# Editing a minibinder against a DUF4936 family protein

The target, a DUF4936 family protein from Pseudomonadota: MTDLYVYYRVARPRLTEARAAAAAVLDTMAASSGVTGTLHQRADDALTWMEVYRNIPDADPFLVTLDAAVDAAGLMACLDGERHVERFILCA

The starting binder, 87 residues long: SLLEEVLEIIKELPGSSPNRVIAAIVVAVGERLPGSKYYQRVVNLVMDFKKAKKKTDDPEKKRELFEKFLEQVVEVIKEEEEEEEQQ

Structure prediction before any mutation:
């Protein structure tokens, strides 16, 4: 069981496009996997966003679809810099 | 139908990169067959293709791997369609 934290910085001129793209990514993941993600912004930087996906049974296939959704939505073109993905599991 | 949609993705994409083809297929299958064993098989085929592609630098081998991947995806979708028809 894995929680995913995905974060990146949005290029300011593309803020509206980025919001639509991120929403499409979350919608695709909810439709395909039933995992409802949430989108957050850093409290002190409105252009730094984090997507949170919780309780993923198997992260590897989930990430295949997540990467596909990102590509289909055109999210990478809206970003300033790289997109980061962190995987967390419950401490035993 | 999902088969028609997938074949159209494959047909339109001689000018598209393999990654765009894969993305379009995965999204389409995930929306139409969420949580199904067929969706899981398509995702596993993507994982297998990406692993096999990393093992070679030969462009012709990469093309062969991608063509085989597409054939396998179409086969999965045909099996799903046949199962629905028999129920």
């Amino acid at each position: 069981m894995t929680d995913l934290y995905v974060y990146y910085r949005v290029a300011r001129p593309r803020l509206t496009e980025a919001r639509a793209a991120a929403a499409a990514v979350l919608d695709t993941m909810a439709a395909s996997s039933g995992v409802t993600g949430t989108l957050h912004q850093r409290a002190d930087d409105a252009l730094t966003w984090m997507e949170v996906y919780r309780n993923i049974p198997d992260a590897d296939p989930f990430l295949v679809t997540l990467d596909a959704a990102v590509d289909a939505a055109g999210l990478m073109a809206c970003l300033d810099g790289e997109r980061h993905v962190e995987r967390f599991i419950l401490c035993a | 139908s999902l088969l028609e949609e997938v074949l159209e993705i494959i047909k339109e994409l001689p000018g598209s990169s393999p990654n765009r083809v894969i993305a379009a297929i995965v999204v389409a299958v995930g929306e139409r067959l969420p949580g199904s064993k067929y969706y899981q098989r398509v995702v596993n085929l993507v994982m297998d293709f990406k692993k096999a592609k990393k093992k070679t630098d030969d462009p012709e081998k990469k093309r062969e791997l991608f063509e085989k991947f597409l054939e396998q995806v179409v086969e999965v979708i045909k099996e799903e369609e046949e199962e629905e028809e028999q129920q």

The site is a largely helical patch on the target. From the binder's helix 2, Arg20 forms a salt bridge with target Asp71, while Ala23, Val26 and Val27 gather around target Ala68. Binder Pro34, in the following loop, rests on target Ser32. From helix 3, Tyr39 hydrogen-bonds to target Thr65, and Val43, Val46 and Met47 cover target Val64.

All structures and outcomes here come from computational prediction, and none is measured. Each trial edits the best binder so far, called the current lead, and is compared with it.

## P34T

Q: What happens when threonine replaces the loop proline?

A: Predicted binding is much weaker. Pro34 sits against target Ser32, whereas the variant has no reliable binding pose. Proline restricts the backbone, so it may hold this loop in shape.

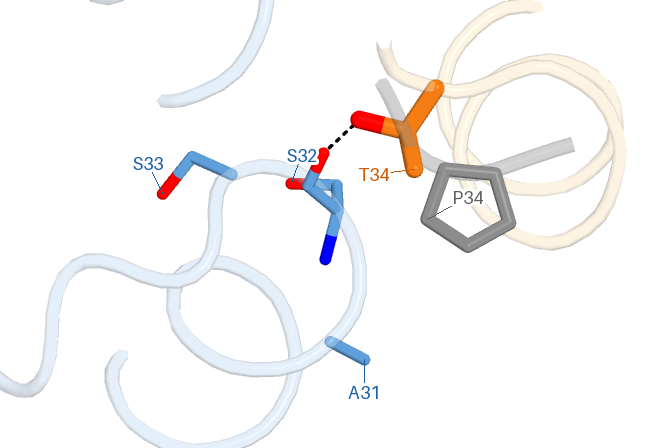
P34T near target Ala31, Ser32 and Ser33, with the old side chain gray, the new one orange and target residues blue. These views use one predicted model apiece and draw its polar contacts as dashes; the text counts only contacts that most of the models share.

## V43L

Q: How does leucine compare with valine at position 43 in helix 3?

A: V43L outperforms in silico and becomes the current lead. Both residues touch target Pro61 and Val64, but the longer leucine plausibly fills this nonpolar spot better. Binder Tyr39 also gains contact with target Ser32.

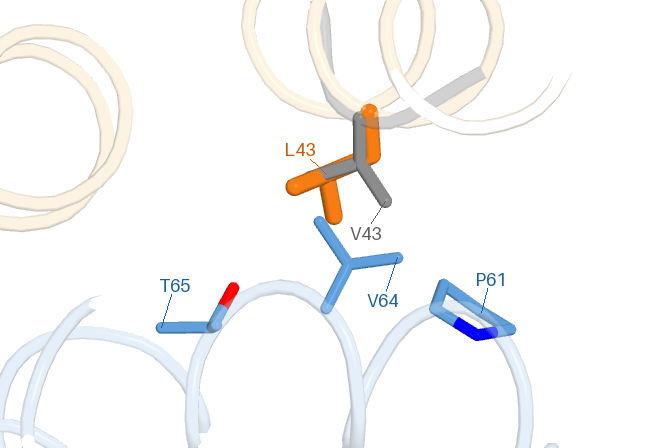
V43L beside target Pro61, Val64 and Thr65.

## V26L+Q40A+M47Y

Q: What do these edits across helices 2 and 3 do together?

A: The combination is computed to be highly unfavorable, with no dependable pose. In the current lead, Val26 meets target Thr65 and Ala68, Gln40 grazes Pro61, and Met47 lies across Asp60, Pro61 and Val64. The larger leucine or tyrosine may crowd the interface, but no edit is isolated.

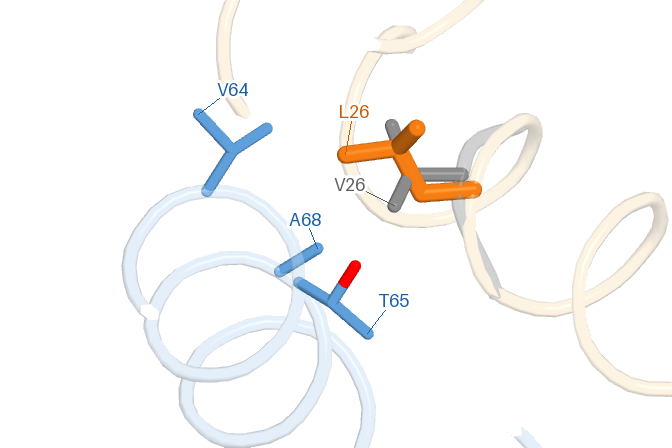
V26L, overlaid on the earlier pose, with target Val64, Thr65 and Ala68.

## R20K+P34M+V46Y

Q: How does the binder respond to changes in helix 2, the loop and helix 3?

A: It underperforms badly in silico, and its placement becomes uncertain. The edits alter Arg20's salt bridge to target Asp71, Pro34's contact with Ser32 and Val46's contact with Val64. Lysine keeps the charge and tyrosine adds bulk, but their effects cannot be separated.

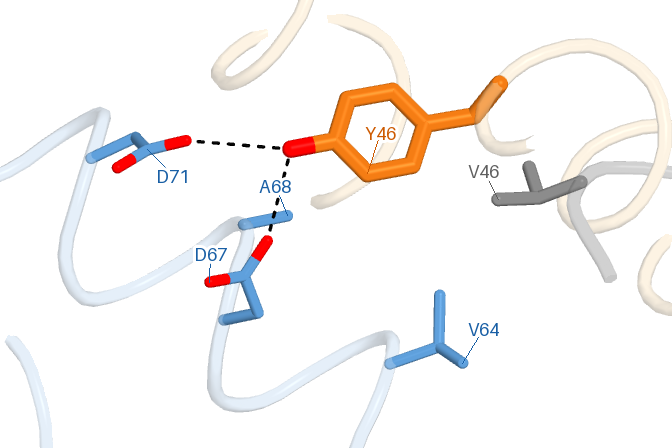
V46Y near target Val64, Asp67, Ala68 and Asp71.

## Y39M

Q: What does methionine do in place of Tyr39?

A: Predicted binding is sharply reduced. Tyr39 touches target Ser32 and hydrogen-bonds to Thr65, while the variant finds no convincing pose. Methionine lacks both the ring and the hydroxyl, and either could matter.

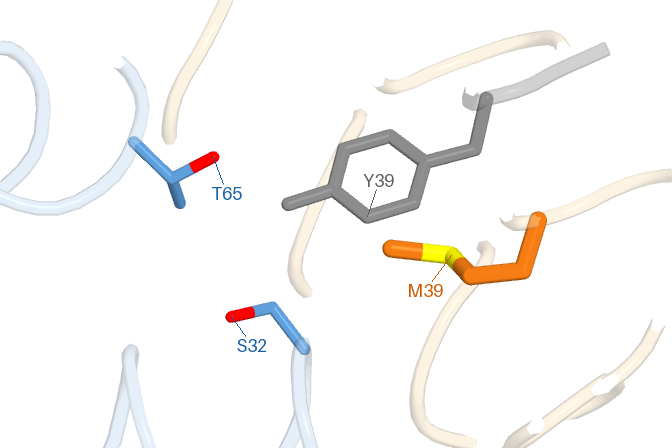
Y39M with target Ser32 and Thr65.

## N44Y

Q: What follows from putting tyrosine at position 44 in helix 3?

A: Predicted binding is improved, and N44Y joins the current lead. Asn44 makes no consistent contact, whereas Tyr44 hydrogen-bonds to Asp58 in a target loop and leans on Pro61. That extra reach seems to outweigh a lost contact between binder Val27 and target Thr28.

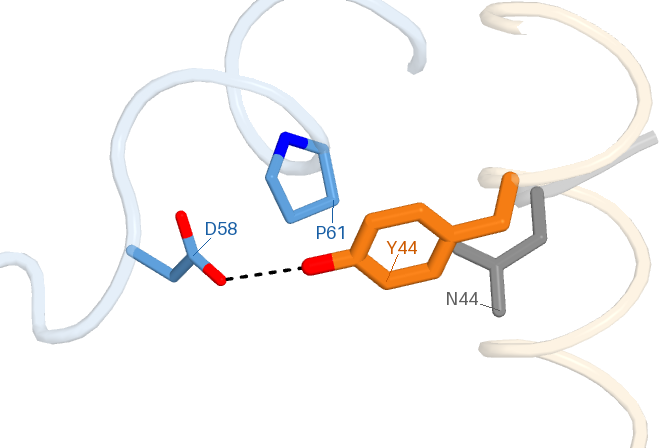
N44Y with target Asp58 and Pro61.

## Y39L

Q: How does leucine fare at position 39?

A: The edit is predicted to be strongly deleterious, leaving no trustworthy pose. Leucine cannot reproduce tyrosine's hydrogen bond to target Thr65, which suggests that nonpolar bulk alone is insufficient here.

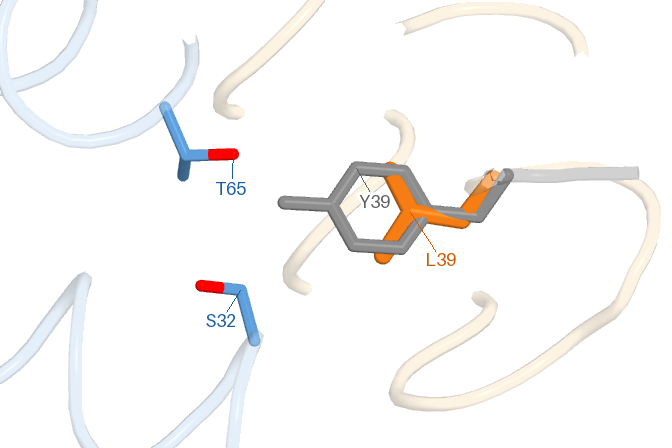
Y39L beside target Ser32 and Thr65.

## V26I

Q: What does one extra carbon do at position 26 in helix 2?

A: Predicted binding is far weaker. Ile26 keeps valine's contacts with target Thr65 and Ala68 and adds Val64, so the contacts do not explain the drop. The space may simply be too tight.

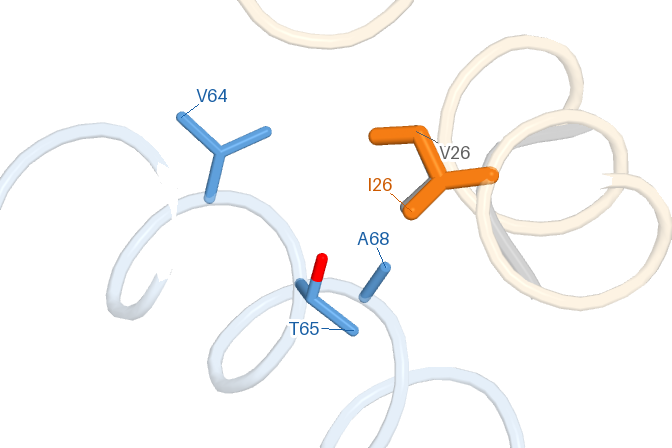
V26I against target Val64, Thr65 and Ala68.

## G35V+L43D+Y44R

Q: What comes of a loop valine plus two charged residues in helix 3?

A: The variant underperforms by a wide margin in silico and has no reliable pose. Gly35 only brushes target Ser32, but Leu43 covers Pro61 and Val64, and Tyr44 bonds to Asp58. Burying aspartate on a nonpolar patch is probably costly, though any of the edits could contribute.

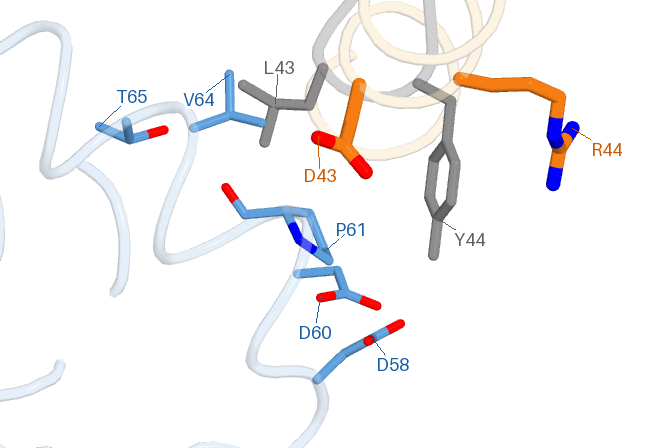
L43D and Y44R, overlaid on the earlier pose, with target Asp58, Asp60, Pro61 and Val64.

## L43V

Q: With Tyr44 present, what does returning to valine at position 43 do?

A: Predicted binding is reduced. Val43 still touches target Pro61 and Val64, and binder Val27 regains Thr28. However, binder Tyr39, Tyr44 and Met47 lose their contacts with target Ser32, Pro61 and Asp60, respectively. Leucine appears to help seat its neighbors.

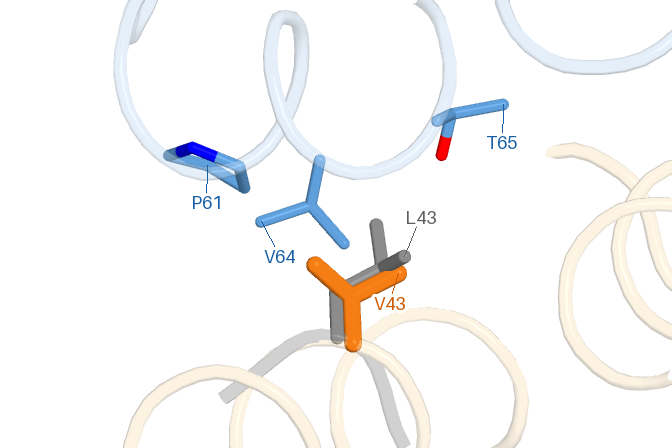
L43V near target Pro61, Val64 and Thr65.

## A23D+Y39F+V46I

Q: How do an added acid and two conservative swaps combine?

A: Together they are computed to be very unfavorable, and no clear pose emerges. Ala23 sits against target Ala68 and Asp71, so aspartate there could be repelled. Phe39 lacks the hydroxyl that bonds to target Thr65, and Ile46 enlarges a residue touching Val64. The cause remains unresolved.

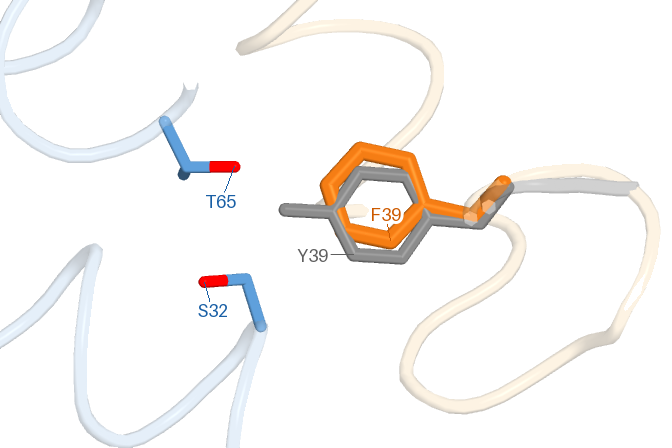
Y39F, overlaid on the earlier pose, with target Ser32 and Thr65.

## P34M

Q: What does methionine at position 34 do on its own?

A: Predicted binding falls steeply. Proline's contact with target Ser32 gives way to an uncertain pose, as it does with threonine. Since polar and nonpolar replacements both fare poorly, proline's shape or rigidity is probably what counts.

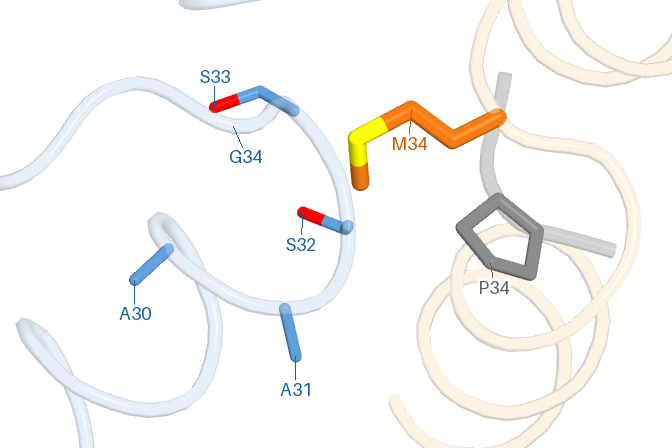
P34M near target Ala31, Ser32 and Ser33.

## L43F

Q: How does an aromatic ring fare at position 43?

A: L43F is predicted to be severely deleterious, with no dependable pose. The space over target Pro61 and Val64 seems to have a preferred size: valine underfills it, leucine fits, and phenylalanine is too bulky.

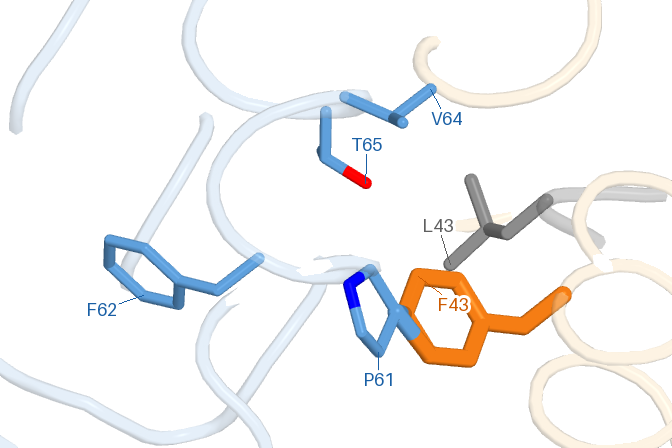
L43F with target Pro61, Phe62, Val64 and Thr65.

## A23Y

Q: What happens when Ala23 in helix 2 becomes tyrosine?

A: Predicted binding is much weaker, and the binder has no settled position. Alanine's methyl group lies against target Ala68 and Asp71, where the helices likely pass too closely to admit a ring.

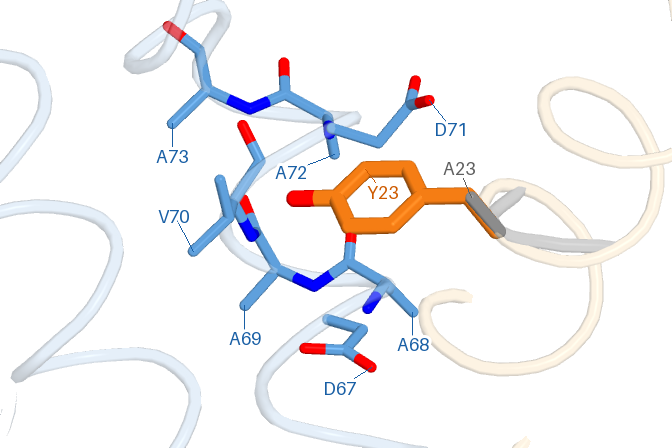
A23Y, overlaid on the earlier pose, near target Ala68, Asp71 and Ala72.

## R20Y

Q: What is the effect of tyrosine at position 20?

A: R20Y underperforms heavily in silico, without a convincing pose. Neutral tyrosine cannot form arginine's salt bridge with target Asp71, a pairing that may anchor this end of the interface.

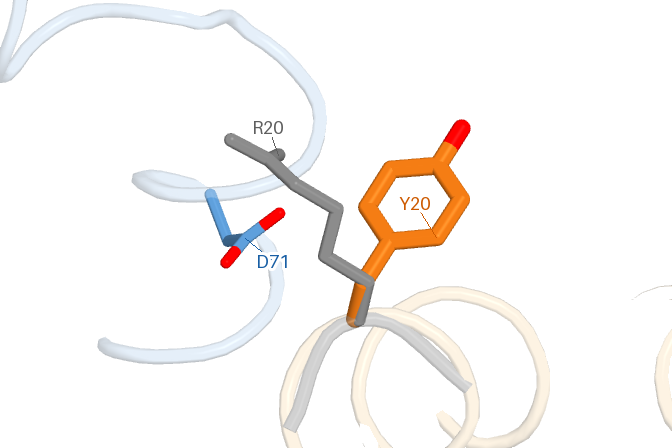
R20Y, overlaid on the earlier pose, with target Asp71.

## Y39T

Q: How does a smaller hydroxyl-bearing residue compare with Tyr39?

A: Predicted binding is greatly reduced. Thr39 makes no lasting contact with the target, giving up both Ser32 and Thr65. Alongside methionine and leucine, this suggests that the position needs length and hydrogen bonding together.

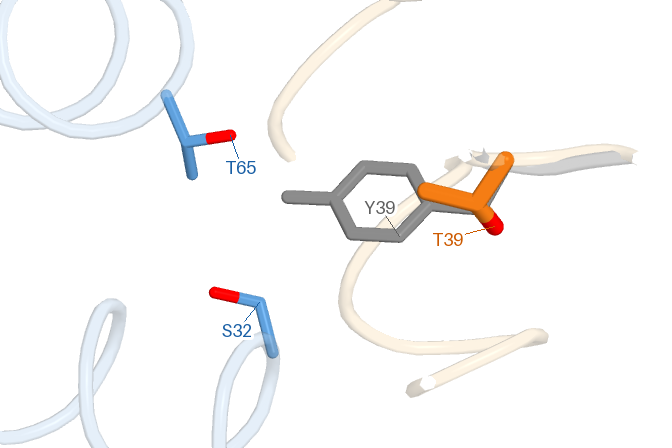
Y39T with target Ser32 and Thr65.

## P14S+E31L+E85A

Q: What do these edits in a loop, helix 2 and helix 4 do together?

A: The set is predicted to be beneficial and is carried into the current lead. None of the original residues holds a steady target contact, and neither does Ser14 or Ala85. Leu31, however, settles against target Thr28. Binder Val27 regains Thr28 too, and Arg20 adds packing to its salt bridge with target Asp71. E31L is a plausible contributor because it extends the nonpolar surface, but it is not tested alone.

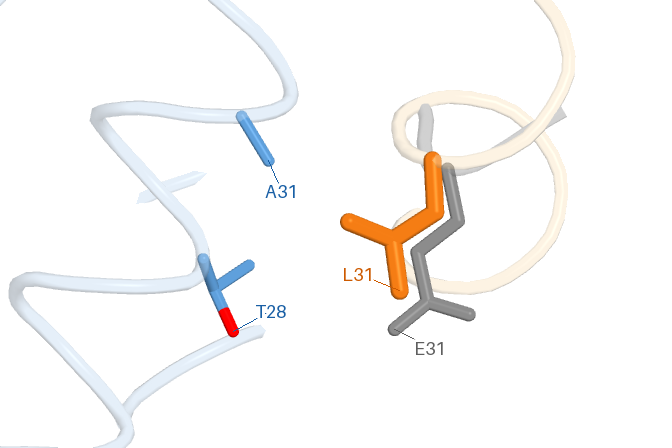
E31L beside target Thr28 and Ala31.

## E81A

Q: What does replacing Glu81 in helix 4 with alanine do?

A: Predicted binding is essentially unchanged, so the current lead stays. Neither side chain engages the target, which probably explains the indifference.

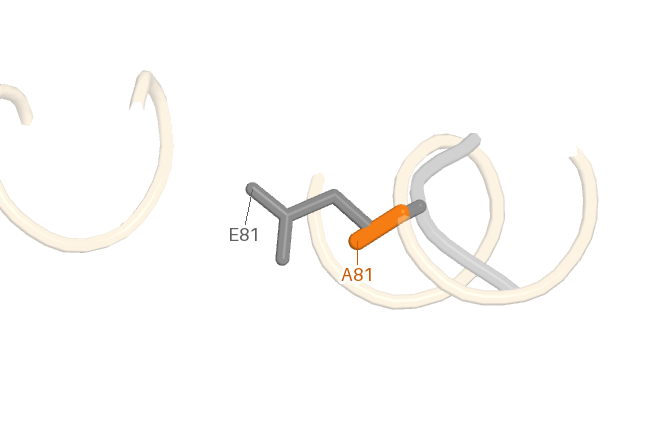
E81A, with no target residue close enough to be drawn.

## What this target wants

The best design carries P14S+E31L+V43L+N44Y+E85A. Its predicted binding is far stronger than that of the starting binder, and its interface is modelled with confidence.

Its sequence: SLLEEVLEIIKELSGSSPNRVIAAIVVAVGLRLPGSKYYQRVLYLVMDFKKAKKKTDDPEKKRELFEKFLEQVVEVIKEEEEEEAQQ

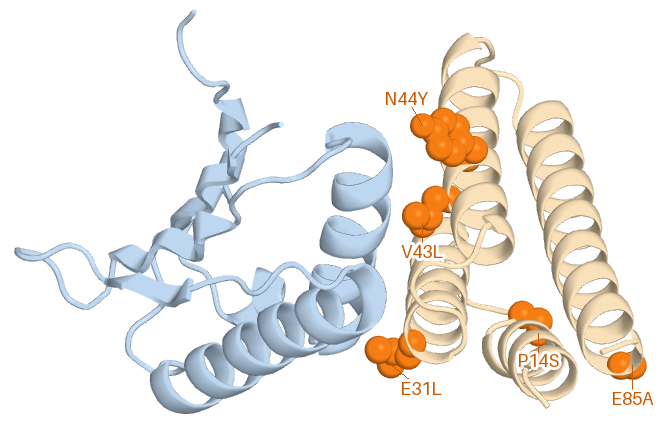
The final complex, with the target pale blue, the binder pale orange and side chains that differ from the start as orange spheres.

The predictions favor a close-fitting nonpolar center. Around target Ala68, that means small binder residues: Ala23, Val26 and Val27. Over target Pro61 and Val64, leucine is the best residue tried at position 43, accompanied by Val46 and Met47, neither of which is varied alone. Leu31 extends the packing to target Thr28, though its individual benefit is uncertain.

Around that center, the predictions favor well-placed polar partners: binder Arg20 for target Asp71, Tyr39 for Thr65, and Tyr44 for Asp58. They also favor keeping Pro34 in the loop beside target Ser32.

They disfavor extra bulk at binder positions 23 and 26, a phenylalanine at 43, loss of the positive charge at 20, and every tested replacement of Pro34 or Tyr39. New negative charges in the center also look risky, although those appear only in combination with other edits.